# Fitting a helical minibinder to nucleoside 2-deoxyribosyltransferase

This site on nucleoside 2-deoxyribosyltransferase poses a mixed chemical problem. Nonpolar side chains lie among charged ones on a helix, beside strand and loop segments with exposed backbone. A binder must cover the greasy surface while compensating any polar groups it strips of water.

The target sequence is: MLAYNVYLAGPDVFLNNAIEHGEKLKTLCLKHGLIGHFPLDNKISLSPNKKHSNALSIYNSNTKLIDMCDGLIANIEPFRGVSADPGTAFEIGYAVAKNKLVALYTSDKSFYRHRVENSRYQGDKWNVEDFDMVDNLMLLAATDNIVYESFEKAIKELAKRFIEL

The starting design is an 81-residue helical minibinder: GLSEAQQIVLATRLGEYLLVRIEALYLKIARRGDDADNSPLREELAGNQTLFAAVIRFLFGTADEADEFMANLERQARRAN

Structure prediction before any mutation:
């Protein structure tokens, strides 16, 4: 395989302009010789009165798309809290387990502990992990604690790694 | 006519198609080997590469990264043979 396919993970799917945003990401993938796949690209027939069945259909579509890709690019910026989107976190773990090449990026490289300390969670009943990582160790350890500051930097690195295979 | 956003989407789809076709042509040439007459396939490859560079130039204003990527793709296709 020389035209590598990458799954585009992140809270980006929740943007009001998510479809247009996903197209911009795919165009940037093409700039670097990669074919990007955005989760909203799959047209799934959803029934308005079958919410749980719809959720399963989306889950199956997304995991199948990851299976078909060679790699995954994940936006792990804090989403509705101090941590990455939990759906994105699951997809990272899934891709790692399937031996896909994974690259992470964020707009906020602050340490997780500091984000908790600067949030409404400061002083709560939960101990706070402190590994000098930008988020939970389960997201970062498999990628050697490497997080890029932008989507395009993550894409460039992933393209380089595919060439080295 | 097509909006700017629609033009970018269509150009991206065309670029993706061309990338897959270029890869397929490289692999086919490599599998046939140097003893085969690959002149028709190399002519098709060159045409598709020219069009891909035009698509990238339309999208980004330059094809410099596409040229570098094409060199890497050719190297990989030879190694896969």
């Amino acid at each position: 395989m020389l035209a590598y396919n990458v799954y585009l993970a992140g809270p980006d799917v929740f943007l009001n302009n998510a479809i247009e945003h996903g197209e911009k990401l795919k165009t940037l993938c093409l700039k670097h010789g990669l074919i990007g796949h955005f989760p909203l690209d799959n047209k799934i027939s959803l029934s308005p009165n079958k919410k749980h069945s719809n959720a399963l259909s989306i889950y199956n579509s997304n995991t199948k798309l990851i299976d078909m890709c060679d790699g995954l690019i994940a936006n792990i910026e804090p989403f509705r809290g101090v941590s990455a989107d939990p759906g994105t976190a699951f997809e990272i773990g899934y891709a790692v387990a399937k031996n896909k090449l994974v690259a992470l990026y964020t707009s906020d490289k602050s340490f997780y502990r500091h984000r908790v300390e600067n949030s409404r969670y400061q002083g709560d009943k939960w101990n706070v992990e402190d590994f000098d990582m930008v988020d939970n160790l389960m997201l970062l350890a498999a990628t050697d604690n490497i997080v890029y500051e932008s989507f395009e930097k993550a894409i460039k690195e992933l393209a380089k790694r595919f060439i080295e295979l | 006519g097509l909006s700017e956003a629609q033009q970018i989407v269509l150009a991206t789809r065309l670029g993706e198609y061309l990338l897959v076709r270029i890869e397929a042509l490289y692999l086919k040439i490599a599998r046939r080997g140097d003893d085969a007459d690959n002149s028709p396939l190399r002519e098709e490859l060159a045409g598709n590469q020219t069009l891909f560079a035009a698509v990238i130039r339309f999208l980004f204003g330059t094809a410099d990264e596409a040229d570098e990527f094409m060199a890497n793709l050719e190297r990989q296709a030879r190694r896969a043979n």

All structures and binding effects described here come from computation, not measurement.

## Candidate 1: E to A at position 23

Put simply, E to A at position 23 is predicted to make the binder stick far less tightly than the starting design. The binder's E23, on helix 1, rests against target L2 and A3 and hydrogen bonds to their backbone. Alanine keeps only the packing against L2, and binder T12 also stops packing against target T27. A methyl group cannot hydrogen bond, which probably explains the cost.

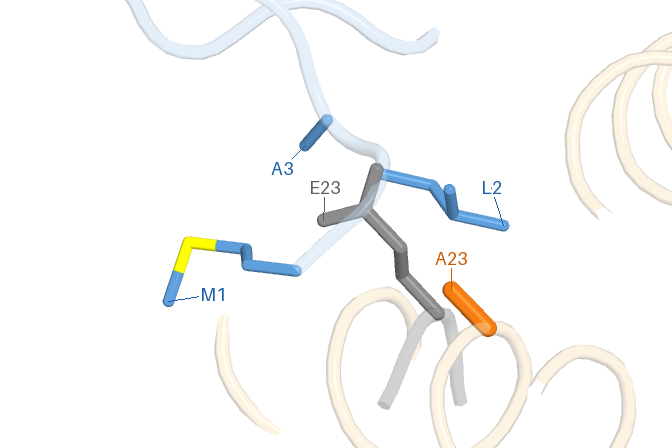
E to A at position 23 beside target M1, L2 and A3, with the old side chain gray, the new one orange and target residues blue. Only one of the repeated predictions is pictured each time, with dashes for its possible hydrogen bonds; a bond that most other predictions lack is treated as absent in the text.

## Candidate 2: E to F at position 23, F to Q at position 69

In the presence of these changes, predicted binding appears greatly diminished. Originally, binder E23 bonds to the target backbone and F69, on helix 3, lies against target G33. Neither replacement can be placed reliably, so contacts cannot apportion the damage.

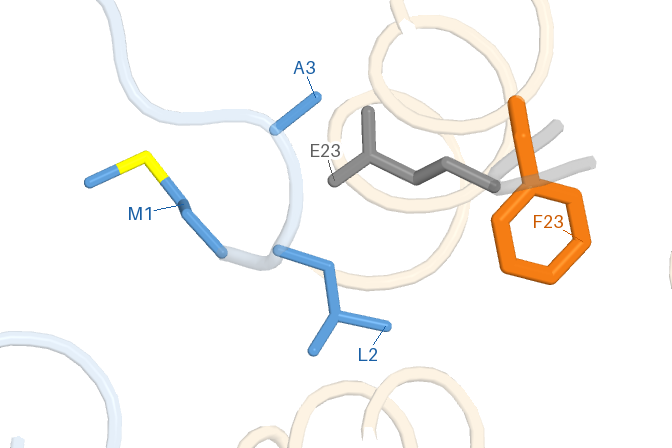
E to F at position 23, near target M1, L2 and A3.

## Candidate 3: E to R at position 23, F to D at position 69

Provided both changes are present, the binder's grip is expected to stay about the same. Binder R23 packs against target L2 and hydrogen bonds to the backbone of G33. Binder D69 makes no lasting contact, while I56 and E65 lose target L30 and K31, respectively. The new backbone bond may offset these losses. The starting design remains the best design so far.

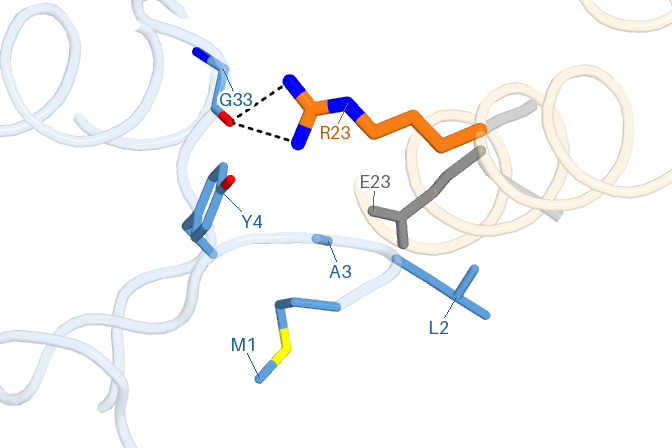
E to R at position 23, with target L2, A3, Y4 and G33.

## Candidate 4: E to W at position 23, F to Q at position 69

Modelled engagement of the target wanes sharply with this pair. Neither new residue has a trustworthy position. Bulky tryptophan plausibly cannot reproduce glutamate's bonds to target L2 and A3, but removing binder F69 from target G33 could also matter.

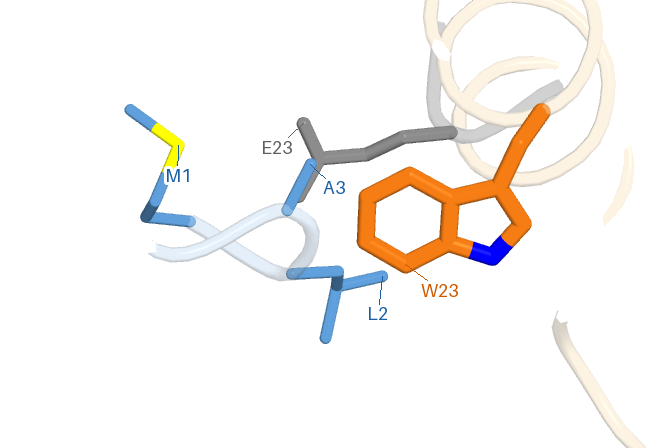
E to W at position 23, laid onto the earlier design's pose beside target M1, L2 and A3.

## Candidate 5: T to I at position 12, R to D at position 13

In short, these changes are predicted to make the binder stick much less tightly. On helix 1, binder T12 touches target K26 and T27 and hydrogen bonds to the latter, while R13 forms a salt bridge with the target's own E23. I12 packs against target E23 and K26 without that hydrogen bond, and D13 has no stable partner. Losing both polar links probably outweighs a new contact between binder Q76 and target I163.

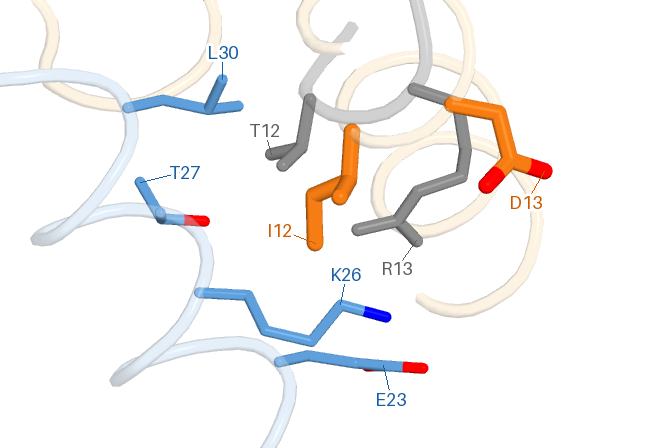
T to I at position 12 and R to D at position 13, facing target E23, K26, T27 and L30.

## Candidate 6: L to K at position 27, E to S at position 65

With these changes present, computed binding appears essentially unaffected. Binder K27 gives up leucine's contact with target L2, and S65 only grazes target K31, where glutamate packs. Both original contacts seem dispensable, but the pair is not carried forward.

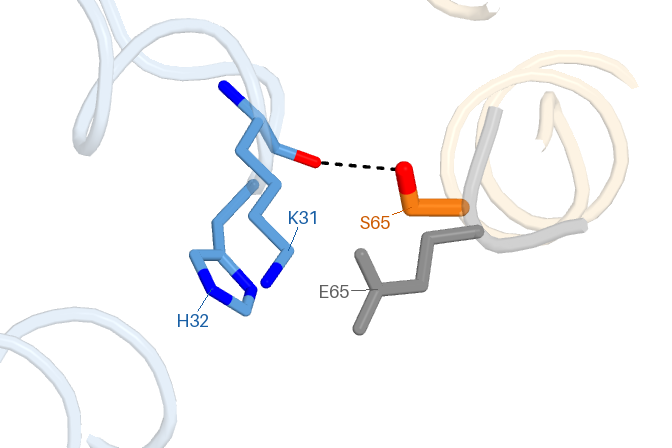
E to S at position 65, near target K31 and H32.

## Candidate 7: R to Y at position 13, F to Y at position 69

Given both changes, the binder's hold is expected to loosen greatly. Binder Y13 loses the salt bridge and merely brushes target E23 and K26. Binder Y69 hydrogen bonds to the backbone of target L2 and G33 and touches G33 and I163, while binder E65 leaves target K31. The missing salt bridge is a reasonable suspect, although neither change is tested alone.

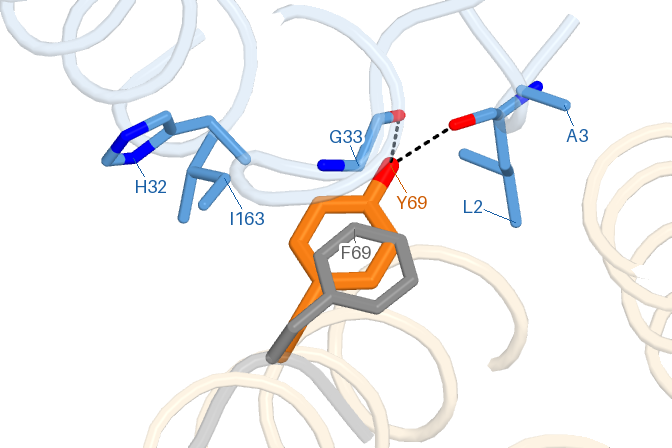
F to Y at position 69, among target L2, A3, H32, G33 and I163.

## Candidate 8: T to Y at position 12, F to Y at position 60

Predicted engagement by this variant falls steeply. Binder T12 and F60, the latter on helix 2, both originally touch target T27. Larger side chains might crowd that spot, but the tyrosines' placement is too uncertain to tell.

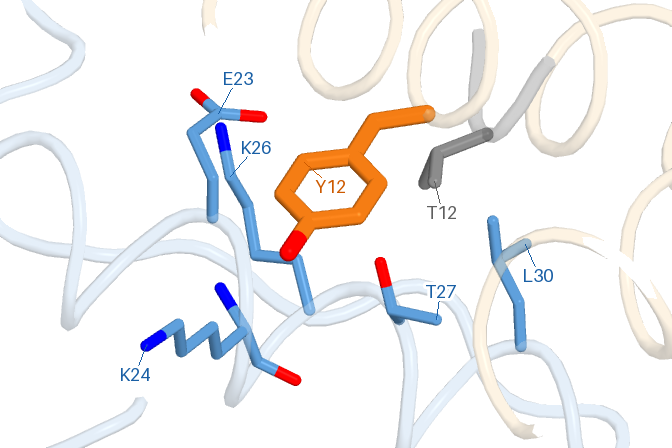
T to Y at position 12, near target E23, K26, T27 and L30.

## Candidate 9: Q to R at position 76

Put simply, Q to R at position 76 leaves the modelled binder sticking much as before. On helix 3, arginine retains glutamine's packing against target L2, bonds to its backbone and reaches I163. Binder F69 also gains target H32. Extra contacts need not bring a net benefit, and the change is set aside.

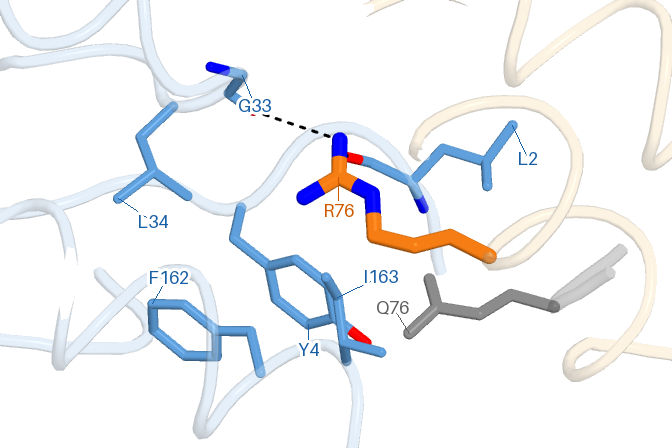
Q to R at position 76, with target L2, Y4, F162 and I163.

## Candidate 10: E to I at position 23

In the presence of E to I at position 23, predicted binding appears severely diminished. Isoleucine cannot be located with confidence, but its side chain has no way to replace glutamate's hydrogen bonds to target L2 and A3. Alongside the alanine result, this suggests that nonpolar bulk is a poor substitute here.

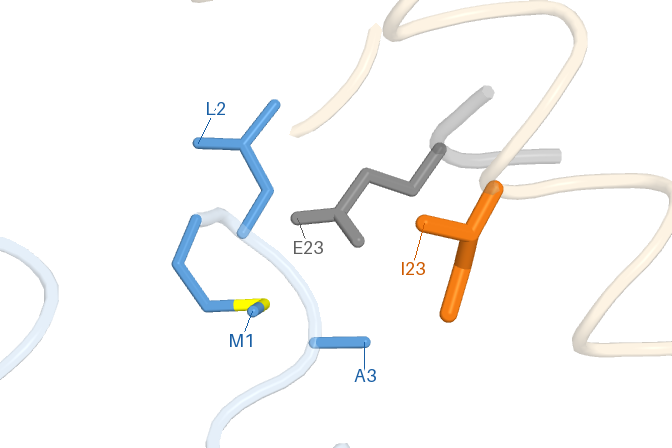
E to I at position 23, laid onto the earlier design's pose beside target M1, L2 and A3.

## Candidate 11: K to E at position 28, I to F at position 56

Provided both changes are present, the binder's hold is predicted to tighten greatly. On helix 2, binder I56 touches only target L30, whereas F56 spans L30 and K31. An aromatic ring can cover both leucine and the hydrocarbon stem of lysine. Binder position 28 has no persistent target contact before or after, so the ring is the likelier cause, though the charge reversal may contribute. This becomes the best design so far, and both changes carry forward.

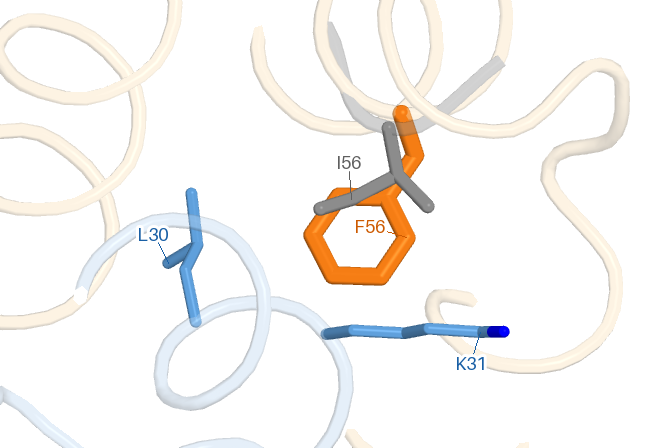
I to F at position 56, beside target L30 and K31.

## Candidate 12: E to R at position 16, F to Y at position 60

Computed engagement by this variant wanes sharply relative to the best design so far. Binder R16 keeps glutamate's contact with target I35 and bonds to the G36 backbone, but brings positive charge near target K26. Binder Y60 still packs against target T27 and K31 and adds bonds to their backbone. Although binder R13 is no longer close to K26, binder F56 loses target L30 and L59 loses T27. The new repulsion and disturbed packing may outweigh the added bonds.

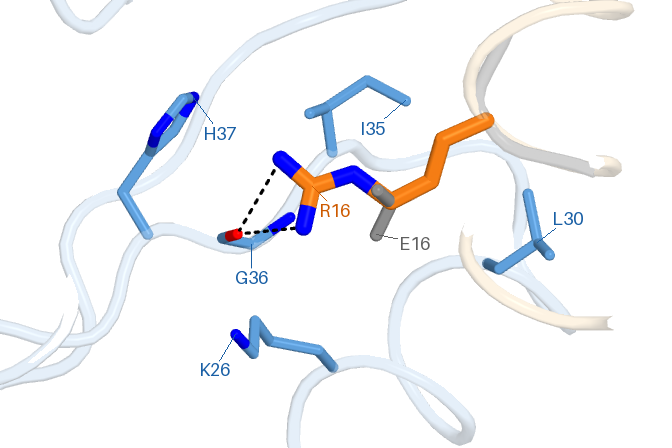
E to R at position 16, with target K26, L30, I35 and G36.

## Candidate 13: Q to S at position 76

In brief, Q to S at position 76 is predicted to leave the binder sticking about as tightly. Serine trades contact with target L2 for packing and a backbone hydrogen bond at M1. As with arginine, the position seems tolerant, and glutamine stays.

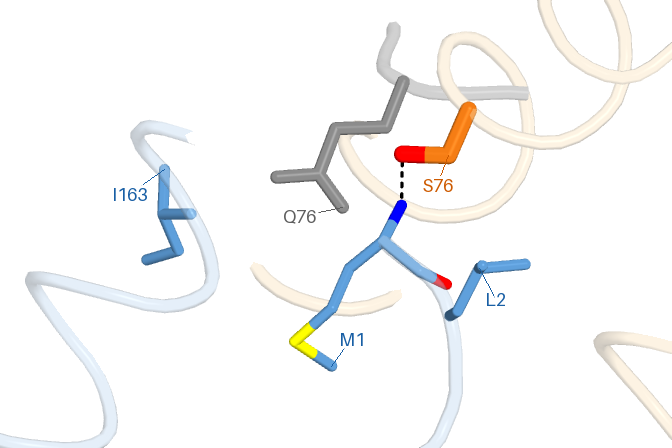
Q to S at position 76, near target M1, L2 and I163.

## Candidate 14: F to I at position 69

With F to I at position 69, modelled binding appears enhanced. Isoleucine keeps the contact with target G33 and adds H32, while binder L19 gains target I35. The smaller, branched side chain may let the helices settle more snugly. The change is kept, giving a new best design so far.

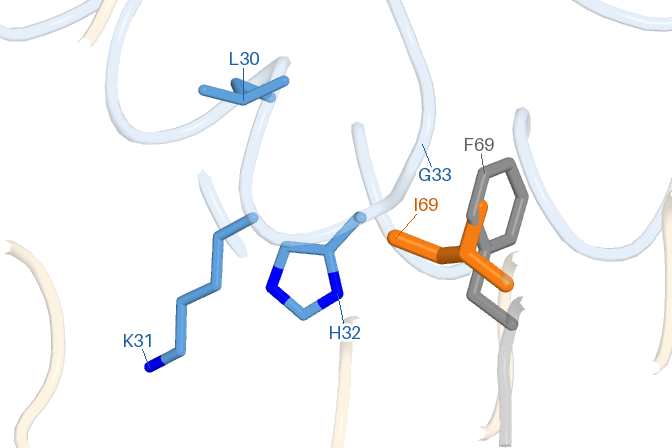
F to I at position 69, beside target L30, K31, H32 and G33.

## Candidate 15: F to E at position 60, A to W at position 77

Once both changes are present, the binder's hold is expected to slacken greatly. Binder F60 covers target T27 and K31, whereas E60 scarcely reaches K31. Binder W77, like alanine, only skims target L2. Elsewhere, binder L19 trades target A3 and I35 for L30, binder E23 stops packing against A3, and the backbone of binder L59 bonds to K31. Losing the ring at position 60 is the likelier cause, though it is not isolated. Neither change is kept.

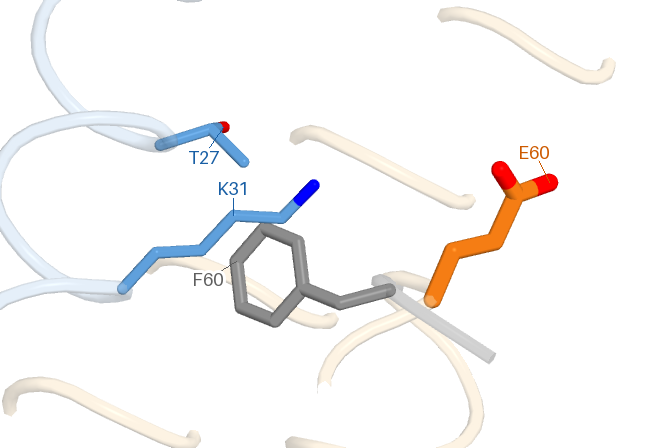
F to E at position 60, near target T27 and K31.

## The overall best design

Candidate 14 ranks highest, combining K to E at position 28, I to F at position 56 and F to I at position 69. Its interface is confidently modelled, and its predicted binding is far better than the starting design's.

Its sequence is: GLSEAQQIVLATRLGEYLLVRIEALYLEIARRGDDADNSPLREELAGNQTLFAAVFRFLFGTADEADEIMANLERQARRAN

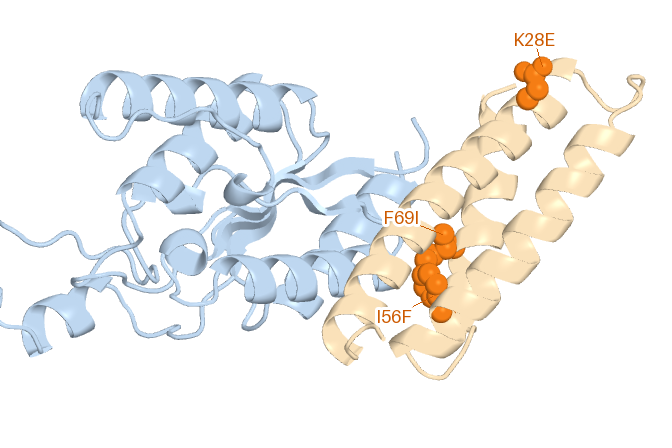
The whole final complex, with the target pale blue, the binder pale orange and side chains that differ from the start as orange spheres.

## What this target wants from a binder

The predictions favor nonpolar cover along the target from T27 to G33, with phenylalanines at binder positions 56 and 60 and isoleucine at 69. They also favor polar anchors on binder helix 1: T12 for target T27, R13 for target E23, and a side chain at position 23 that hydrogen bonds to the target backbone. Glutamate serves there, and arginine is tolerated alongside D69. The preferences at positions 12, 13, 56 and 60 rest on paired changes and are less certain.

Binder positions 27, 65 and 76 appear forgiving. The predictions argue against nonpolar residues at binder position 23, further positive charge near target K26, and giving up established packing or the salt bridge for extra hydrogen bonds.